Interviewer: The site on this target, a DUF469 domain-containing protein from Piscirickettsiaceae, features a strand glycine with no side chain to shield its backbone. Here are the sequences.

Target: MSIEQTTQRNRRLRKKLFVGEFTVHVFEVTLQLKEMSLESFEQFVDEFIDVIEENHLILGGSGDGTRQFRGIVASEKRYASATEEDRKTIEAWLKKQPQCDEATVGELVDMNDVF

Starting nanobody: EVQLVESGGGLVQAGDSLRLSCTASGRTSDIYVVAWFRQAPGKEREFVSVIWLPIGYTDYADSVRGRFSISADSAKNTVYLQMNSLKPEDTAVYYCAVTLGRHSVMFNREDYYDHWGQGTQVTVSS

The two are predicted to dock like this:
Amino acid sequence: MSIEQTTQRNRRLRKKLFVGEFTVHVFEVTLQLKEMSLESFEQFVDEFIDVIEENHLILGGSGDGTRQFRGIVASEKRYASATEEDRKTIEAWLKKQPQCDEATVGELVDMNDVF
Amino acid sequence: EVQLVESGGGLVQAGDSLRLSCTASGRTSDIYVVAWFRQAPGKEREFVSVIWLPIGYTDYADSVRGRFSISADSAKNTVYLQMNSLKPEDTAVYYCAVTLGRHSVMFNREDYYDHWGQGTQVTVSS
Repeated sequence: MSIEQTTQRNRRLRKKLFVGEFTVHVFEVTLQLKEMSLESFEQFVDEFIDVIEENHLILGGSGDGTRQFRGIVASEKRYASATEEDRKTIEAWLKKQPQCDEATVGELVDMNDVF
Repeated sequence: EVQLVESGGGLVQAGDSLRLSCTASGRTSDIYVVAWFRQAPGKEREFVSVIWLPIGYTDYADSVRGRFSISADSAKNTVYLQMNSLKPEDTAVYYCAVTLGRHSVMFNREDYYDHWGQGTQVTVSS
């Protein structure tokens, strides 16, 4: 088995597992929201998604039934990481929102460590 | 159009394990979120678990956290729900559901999901 063949098999596995050169970093967001109607909450989430998309990011998360929203922010590109600049941009936007009593934006972490 | 088929249900005793499968067919390349819901007789359908495929994020209803585990095999277009330490209150029809959007907010709301399977019965006797 050639070095090139071995390297290709190992690369395919690293790509499948998101490790090595395919390591992807993400960050968590946790919001404590003011009491609001479902319609107002959905509008807030839509505005949040707009900011996420403007910054070439993706957002996944949910509310927990009490006024907490918990989510993960990642790059829109499959093998690209969210950056420190992305963290700061999202944090700054969130902290200006009147719907948020608190906004906590986590450090960049390997996405494999979030699960 | 996406079609979903659940399988793996059955009759088991309390404490047993069961693995459900949700296999997708049709236009599967746009599936980003797969969730399991369940509906017991006379009750509303409730969220069980979700996987957000772009980064492998998973979440669970509190009633199943620590007992159930969701996973995916993209080569087979299949998502699994491993159910351990089953209880009689887990008796329900289990449904898989998908949404095609890349952003996945409101994972635990059934009206967020675009496509649903027909369901598979899980019955846990005491």

How do they meet?

Designer: That glycine is the target's Gly61. The binder's CDR3 loop pairs backbone to backbone with it and Leu59, and reaches the target's helical residues Phe41, Val45 and Ile49. CDR2 covers the target's Ile58, Ile72, Met111 and Phe115. Numbering is sequential along each chain, not an antibody scheme. Every structure and outcome here is a computed prediction, not a measurement.

Interviewer: Each trial is compared with the best design so far, the parent. What happens with Y57F and N108G?

Designer: The binder's Tyr57 rests on the target's Ile72 and Phe115, and Asn108 hydrogen-bonds to the target's Gly63 backbone. The pair ranks level with the parent, which stays. Phe57 keeps the same partners, while Gly108 has no lasting contact, so neither the hydroxyl nor that hydrogen bond seems essential.

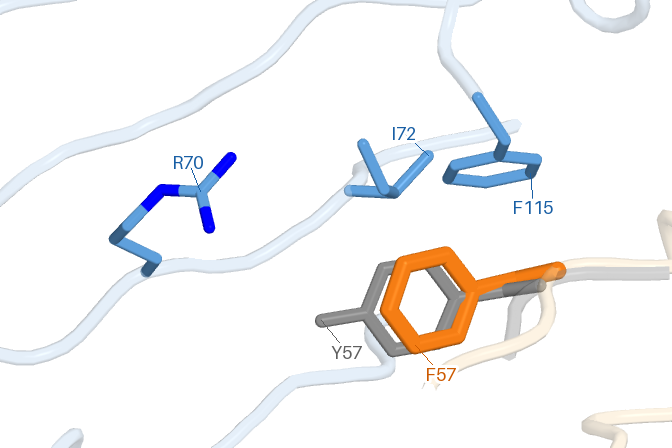
Y57F beside the target's Arg70, Ile72 and Phe115, with the old side chain gray, the new one orange and target residues blue. Only one of the repeated predictions is pictured each time, with dashes for its possible hydrogen bonds; a bond that most other predictions lack is treated as absent in the text.

Interviewer: And I55F with N108D?

Designer: Ile55 sits against the target's Ile72, Met111 and Phe115, and Asn108 has its bond to Gly63. The prediction hardly moves, so neither is kept. Phe55 holds Met111 but trades the others for Ile58 and Ala74, and Asp108 only grazes Gly63. One hydrophobic fit apparently serves as well as another.

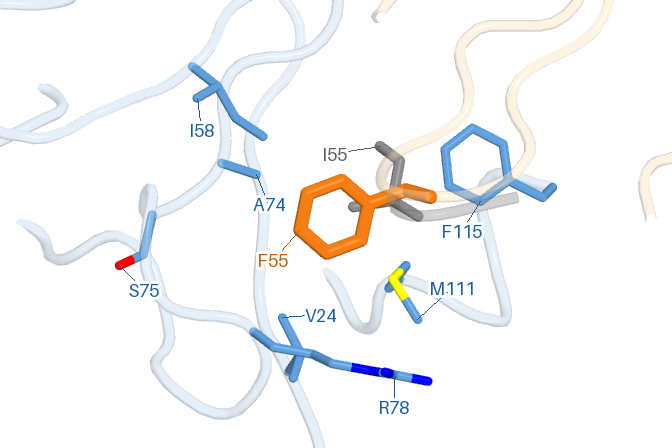
I55F with the target's Ile58, Ala74, Met111 and Phe115.

Interviewer: What about W52F alone?

Designer: Trp52 lies across the target's Ile58, Leu59 and Gly60. The substitution ranks about the same and is set aside. Phe52 covers the same stretch, suggesting that a smaller flat ring is enough.

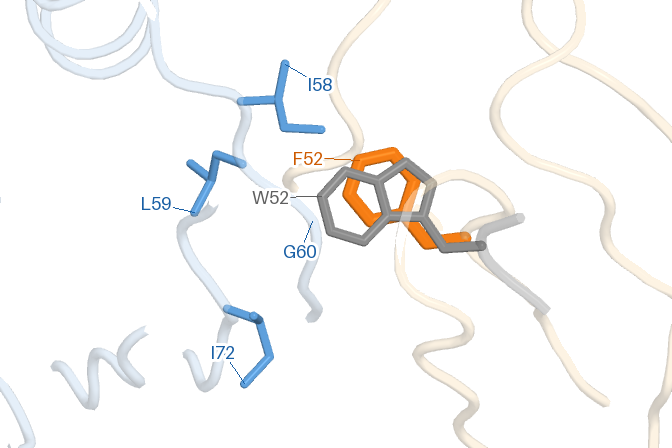
W52F over the target's Ile58, Leu59 and Gly60.

Interviewer: How does I55L fare?

Designer: It replaces the isoleucine touching the target's Ile72, Met111 and Phe115. There is no real change in the prediction, and the parent stands. Leu55 retains only Met111, so the other contacts probably add little.

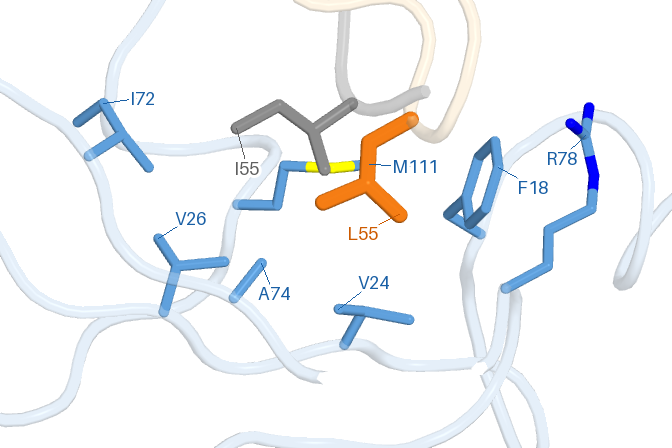
I55L near the target's Ile72, Ala74 and Met111.

Interviewer: What do S104A and R109M do?

Designer: Ser104 pairs through its backbone with the target's Leu59 and Gly61, and Arg109 forms a salt bridge with the target's Glu42. This design is predicted to bind better and becomes the parent. Ala104 preserves the pairing, which needs no hydroxyl, while Met109 finds no stable partner. The contacts don't explain the gain, and neither substitution can take sole credit.

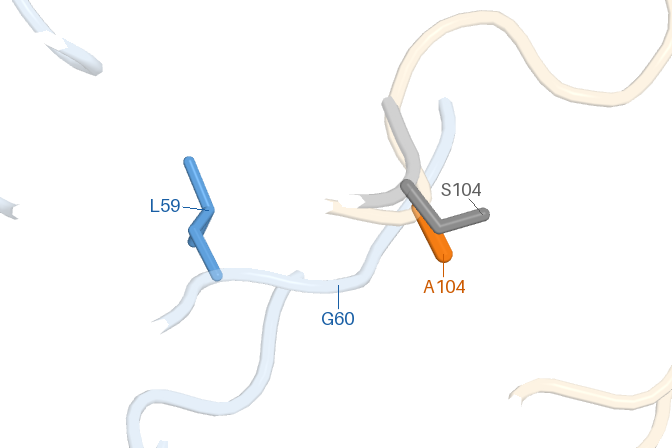
S104A beside the target's Leu59 and Gly60.

Interviewer: Take P54K, Y57N and D59K together.

Designer: Pro54 leans on the target's Ile58, Tyr57 on Ile72 and Phe115, and Asp59 brushes Ser62. The trio ranks far lower and is dropped. The prediction settles on no reliable pose, so I can't describe new contacts. Losing hydrophobic cover could matter, as could adding lysines near the target's Arg70 and Arg78.

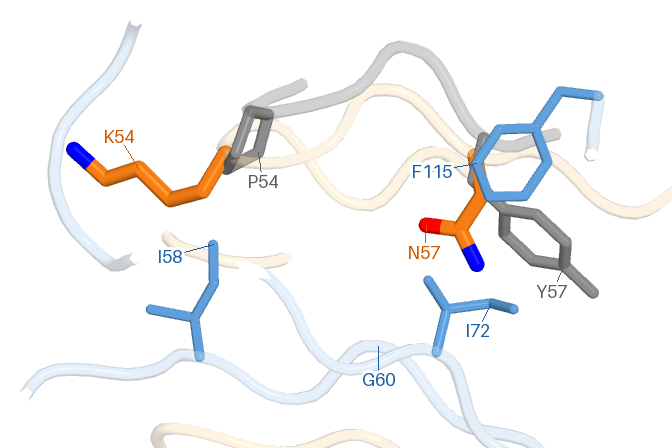
P54K and Y57N with the target's Ile58, Gly60, Ile72 and Phe115.

Interviewer: And Y57G with F107L?

Designer: Tyr57 covers the target's Ile72 and Phe115, while Phe107 lies on Gly61 and Ser62. The result comes out behind in the prediction, so the parent holds. Again the binder's placement is uncertain. Both trials that remove the ring at 57 lose a dependable pose, which hints that it matters, though neither isolates it.

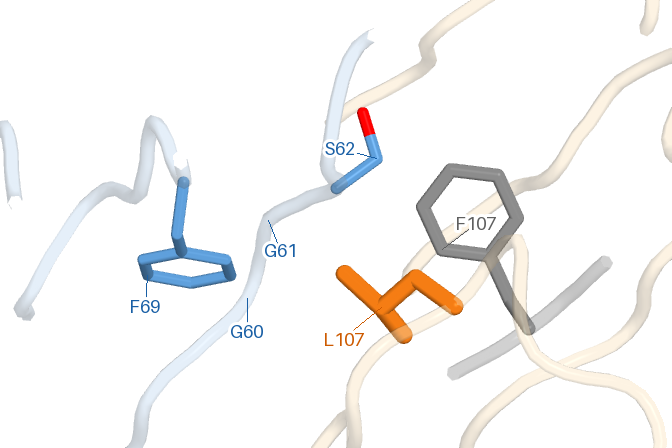
F107L by the target's Gly60, Gly61, Ser62 and Phe69.

Interviewer: What comes of I55V and R102Q?

Designer: In this parent, Ile55 touches the target's Met111 and Arg102 rests on Ile58. The ranking is essentially unchanged, and neither carries forward. Val55 still reaches Met111, and Gln102 skims Ile58. The pose shifts, and the binder's His103 loses its hydrogen bond to the target's Glu53 while Ala104 gains Ile49. Gains and losses may cancel.

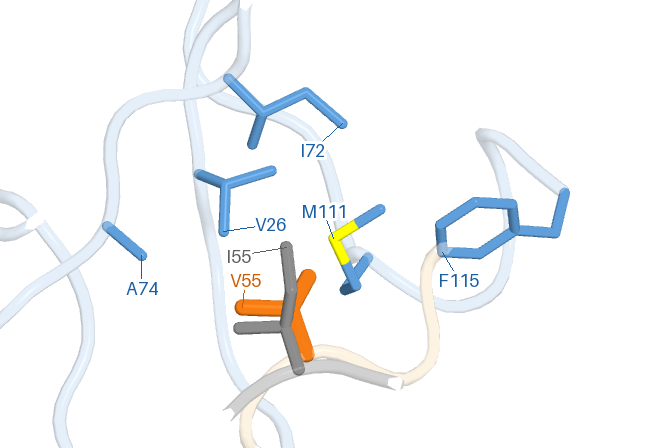
I55V among the target's Ile72, Ala74, Met111 and Phe115.

Interviewer: Suppose the substitutions are I55Y, R102Y and H103W.

Designer: Ile55 and Arg102 have those same partners. His103 fits against the target's Ile49, Glu53 and Ile58, hydrogen-bonding to Glu53 and the Leu59 backbone. The combination is predicted to destabilize the complex and is discarded. Tyr55 spreads over Ile58, Met111 and Phe115, and Tyr102 keeps Ile58, but Trp103 makes only glancing contact. The binder moves, and its Ala104 stops pairing with Leu59. Tryptophan may be too bulky there, although any of the three could contribute.

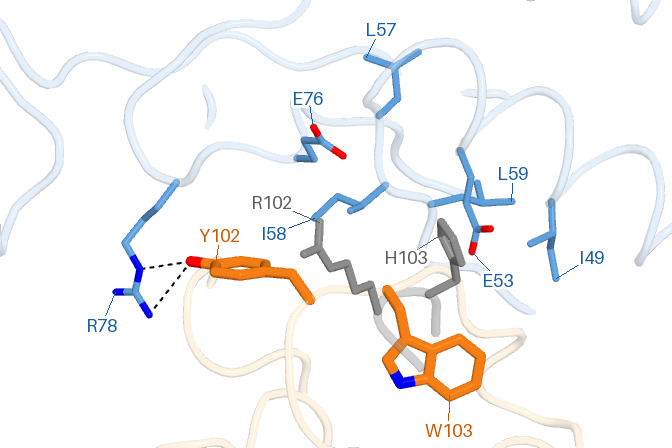
H103W and R102Y with the target's Ile49, Glu53, Ile58, Leu59 and Glu76.

Interviewer: Where do P54D, I55V and A104T lead?

Designer: Pro54 touches the target's Ile58, Ile55 touches Met111, and Ala104 pairs with Leu59 and Gly61. This design ranks far higher and is the new parent. In a shifted pose, Asp54 meets the target's Phe18 and forms a salt bridge with Arg78, while Val55 stays on Met111. Thr104 nestles against Ile49 and Leu59 and hydrogen-bonds to the Leu59 backbone, though His103 loses Ile49 and Glu53. The charge pairing and threonine's mix of methyl and hydroxyl are plausible causes, but they arrive together.

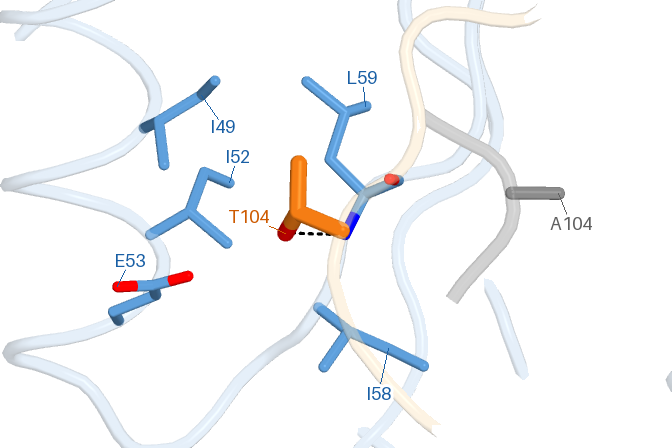
A104T with the target's Ile49, Ile52, Glu53 and Leu59, the old binder overlaid on the new pose.

Interviewer: From that parent, what about D59L and M106Y?

Designer: Asp59 just reaches the target's Ser62, while Met106 is now tucked among Val45, Gly61, Ser62 and Phe69. Predicted binding is far worse, so both are dropped. Leu59 of the binder remains marginal, and Tyr106 keeps only Ser62. A rigid ring probably can't follow methionine's flexible path to the hydrophobic residues, though removing the acid may also cost something.

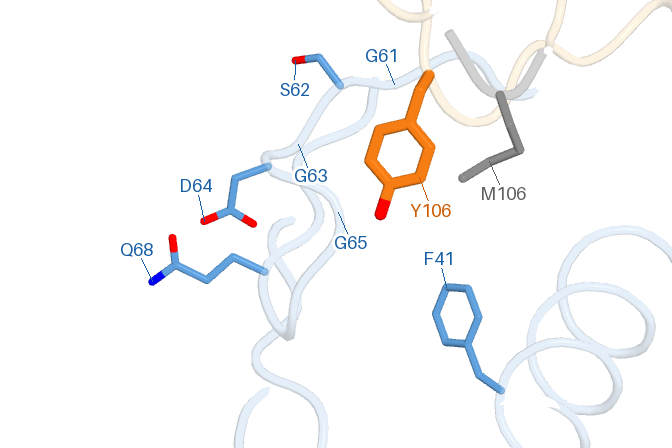
M106Y near the target's Phe41, Gly61, Ser62 and Gly63.

Interviewer: And M109H by itself?

Designer: In the current pose, Met109 lies against the target's Phe41. The variant comes out far behind in the prediction and isn't kept. His109 has no persistent contact, and the binder shifts, parting its Asp54 from the target's Phe18 and its Arg102 from Ser75 and Arg78. Methionine's reach to Phe41 may help anchor this arrangement.

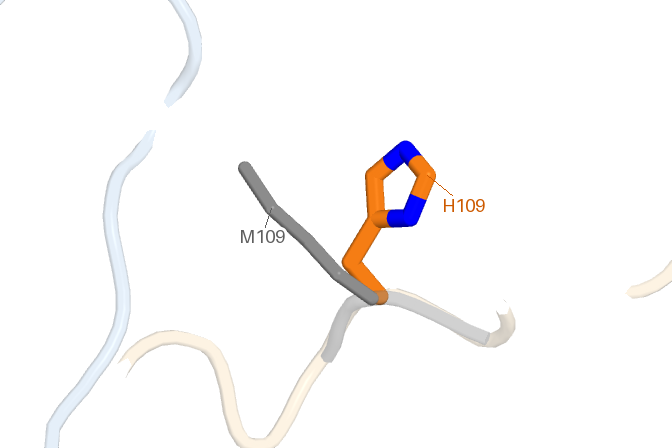
M109H, with the old binder overlaid on the new pose and no target residue near enough to draw.

Interviewer: How about D59E and H103T?

Designer: Asp59 grazes the target's Ser62, and His103 now only skims Ile58. The design ties with the parent, which remains. Both new residues stay peripheral, and a hydrogen bond gained between the binder's Thr104 and the target's Glu53 brings no evident advantage. Position 103 seems to do little in this pose.

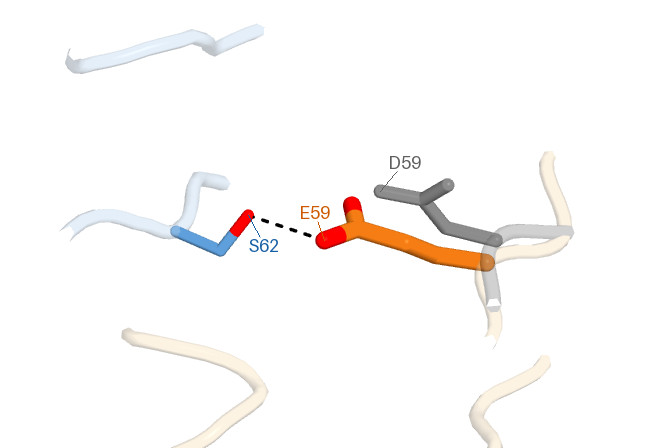
D59E beside the target's Ser62.

Interviewer: What follows from R102K, V105Y and M109L?

Designer: Arg102 lies along the target's Ile58 and Arg78 and hydrogen-bonds to the backbone of Ser75 and Glu76. Val105 pairs with Leu59 and Gly61, and Met109 touches Phe41. The set ranks much lower and is rejected. Lys102 retains only the Glu76 bond, Tyr105 preserves the pairing, and Leu109 loses Phe41. That echoes the histidine result at 109, but the thinner contact at 102 or the bulk at 105 could share the blame.

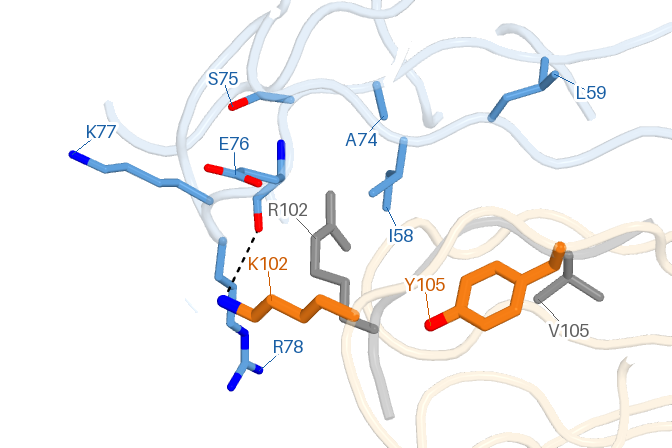
R102K and V105Y with the target's Ile58, Leu59, Ser75, Glu76 and Arg78.

Interviewer: And R102Y on its own?

Designer: It replaces the arginine engaging the target's Ile58, Ser75, Glu76 and Arg78. The substitution is predicted to stabilize the complex and joins the parent. Tyr102 sits against Ile58, Glu76, Lys77 and Arg78, and the binder's Tyr32 now touches and hydrogen-bonds to Arg78. A neutral ring likely suits this basic loop better than another positive charge. Its earlier setback came with other substitutions and a different pose.

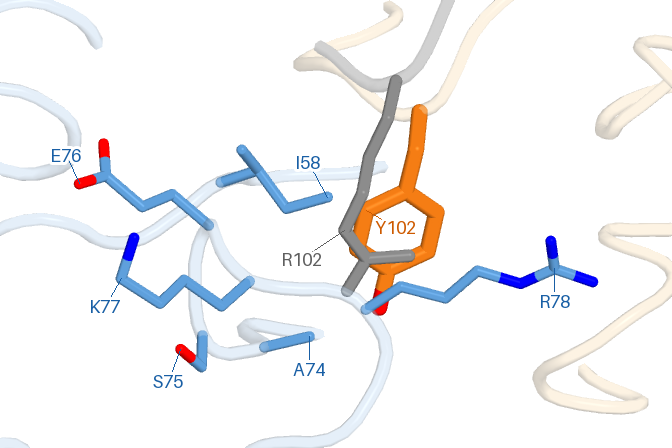
R102Y against the target's Ile58, Glu76, Lys77 and Arg78.

Interviewer: What happens with H103R and F107N?

Designer: His103 brushes the target's Ile58. Phe107 covers Gly60, Gly61 and Ser62, pairing with the Gly61 backbone. This design comes out ahead in the prediction, and both are kept. Arg103 is still peripheral. Asn107 maintains the pairing and adds hydrogen bonds to the Gly61 backbone and Ser62, while the binder's Asp59 comes against the target's Arg70. A small amide suits an exposed backbone, making Asn107 the likelier contributor, though it isn't tried alone.

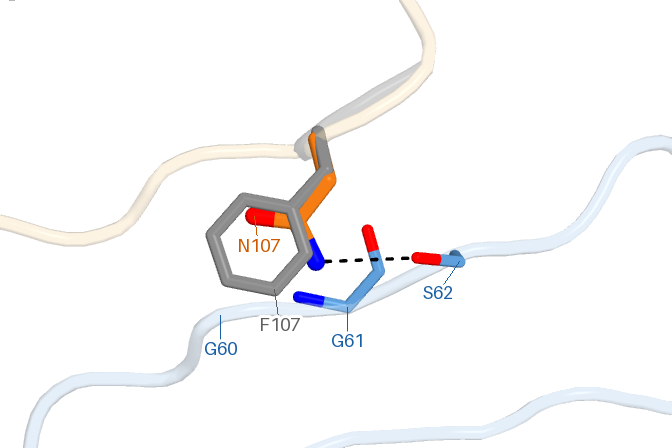
F107N along the target's Gly60, Gly61 and Ser62.

Interviewer: Which design is best overall?

Designer: That one. It ranks far higher than the start, with a confidently predicted interface, and carries P54D, I55V, R102Y, H103R, S104T, F107N and R109M.

Final nanobody: EVQLVESGGGLVQAGDSLRLSCTASGRTSDIYVVAWFRQAPGKEREFVSVIWLDVGYTDYADSVRGRFSISADSAKNTVYLQMNSLKPEDTAVYYCAVTLGYRTVMNNMEDYYDHWGQGTQVTVSS

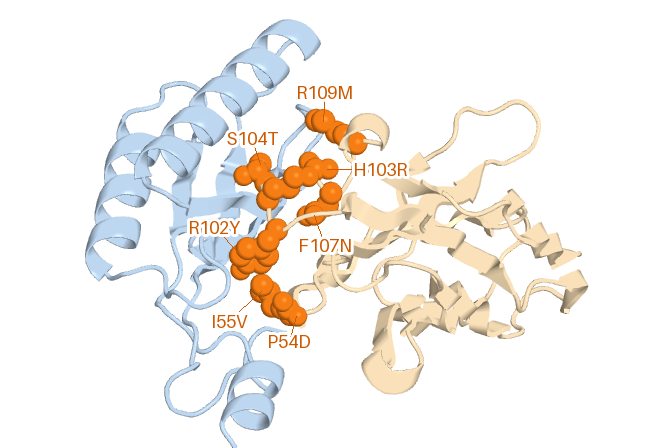
The final complex, with the target pale blue, the binder pale orange and side chains that differ from the start as orange spheres.

Interviewer: So what does this target want from a binder?

Designer: The predictions favor a CDR3 that pairs with the target's Leu59 and Gly61 backbone, through binder positions 105 and 107. Around that, they favor threonine at 104 for Ile49 and Glu53, flexible methionine at 106 for Val45 and Phe69, and asparagine at 107 for Gly61 and Ser62. The target's Arg78 suits an acid at 54 and tyrosines at 32 and 102, and its Arg70 pairs with the acid at 59. Rings at 52 and 57 cover the strands, while 55 accepts various hydrophobic side chains against Met111.

Methionine at 109 is worth keeping, even though it is not among the final design's steady contacts. The predictions argue against histidine there and, less certainly because they come in combinations, against stripping the ring from 57, placing lysines at 54 and 59, or putting bulky aromatics at 103, 105 or 106.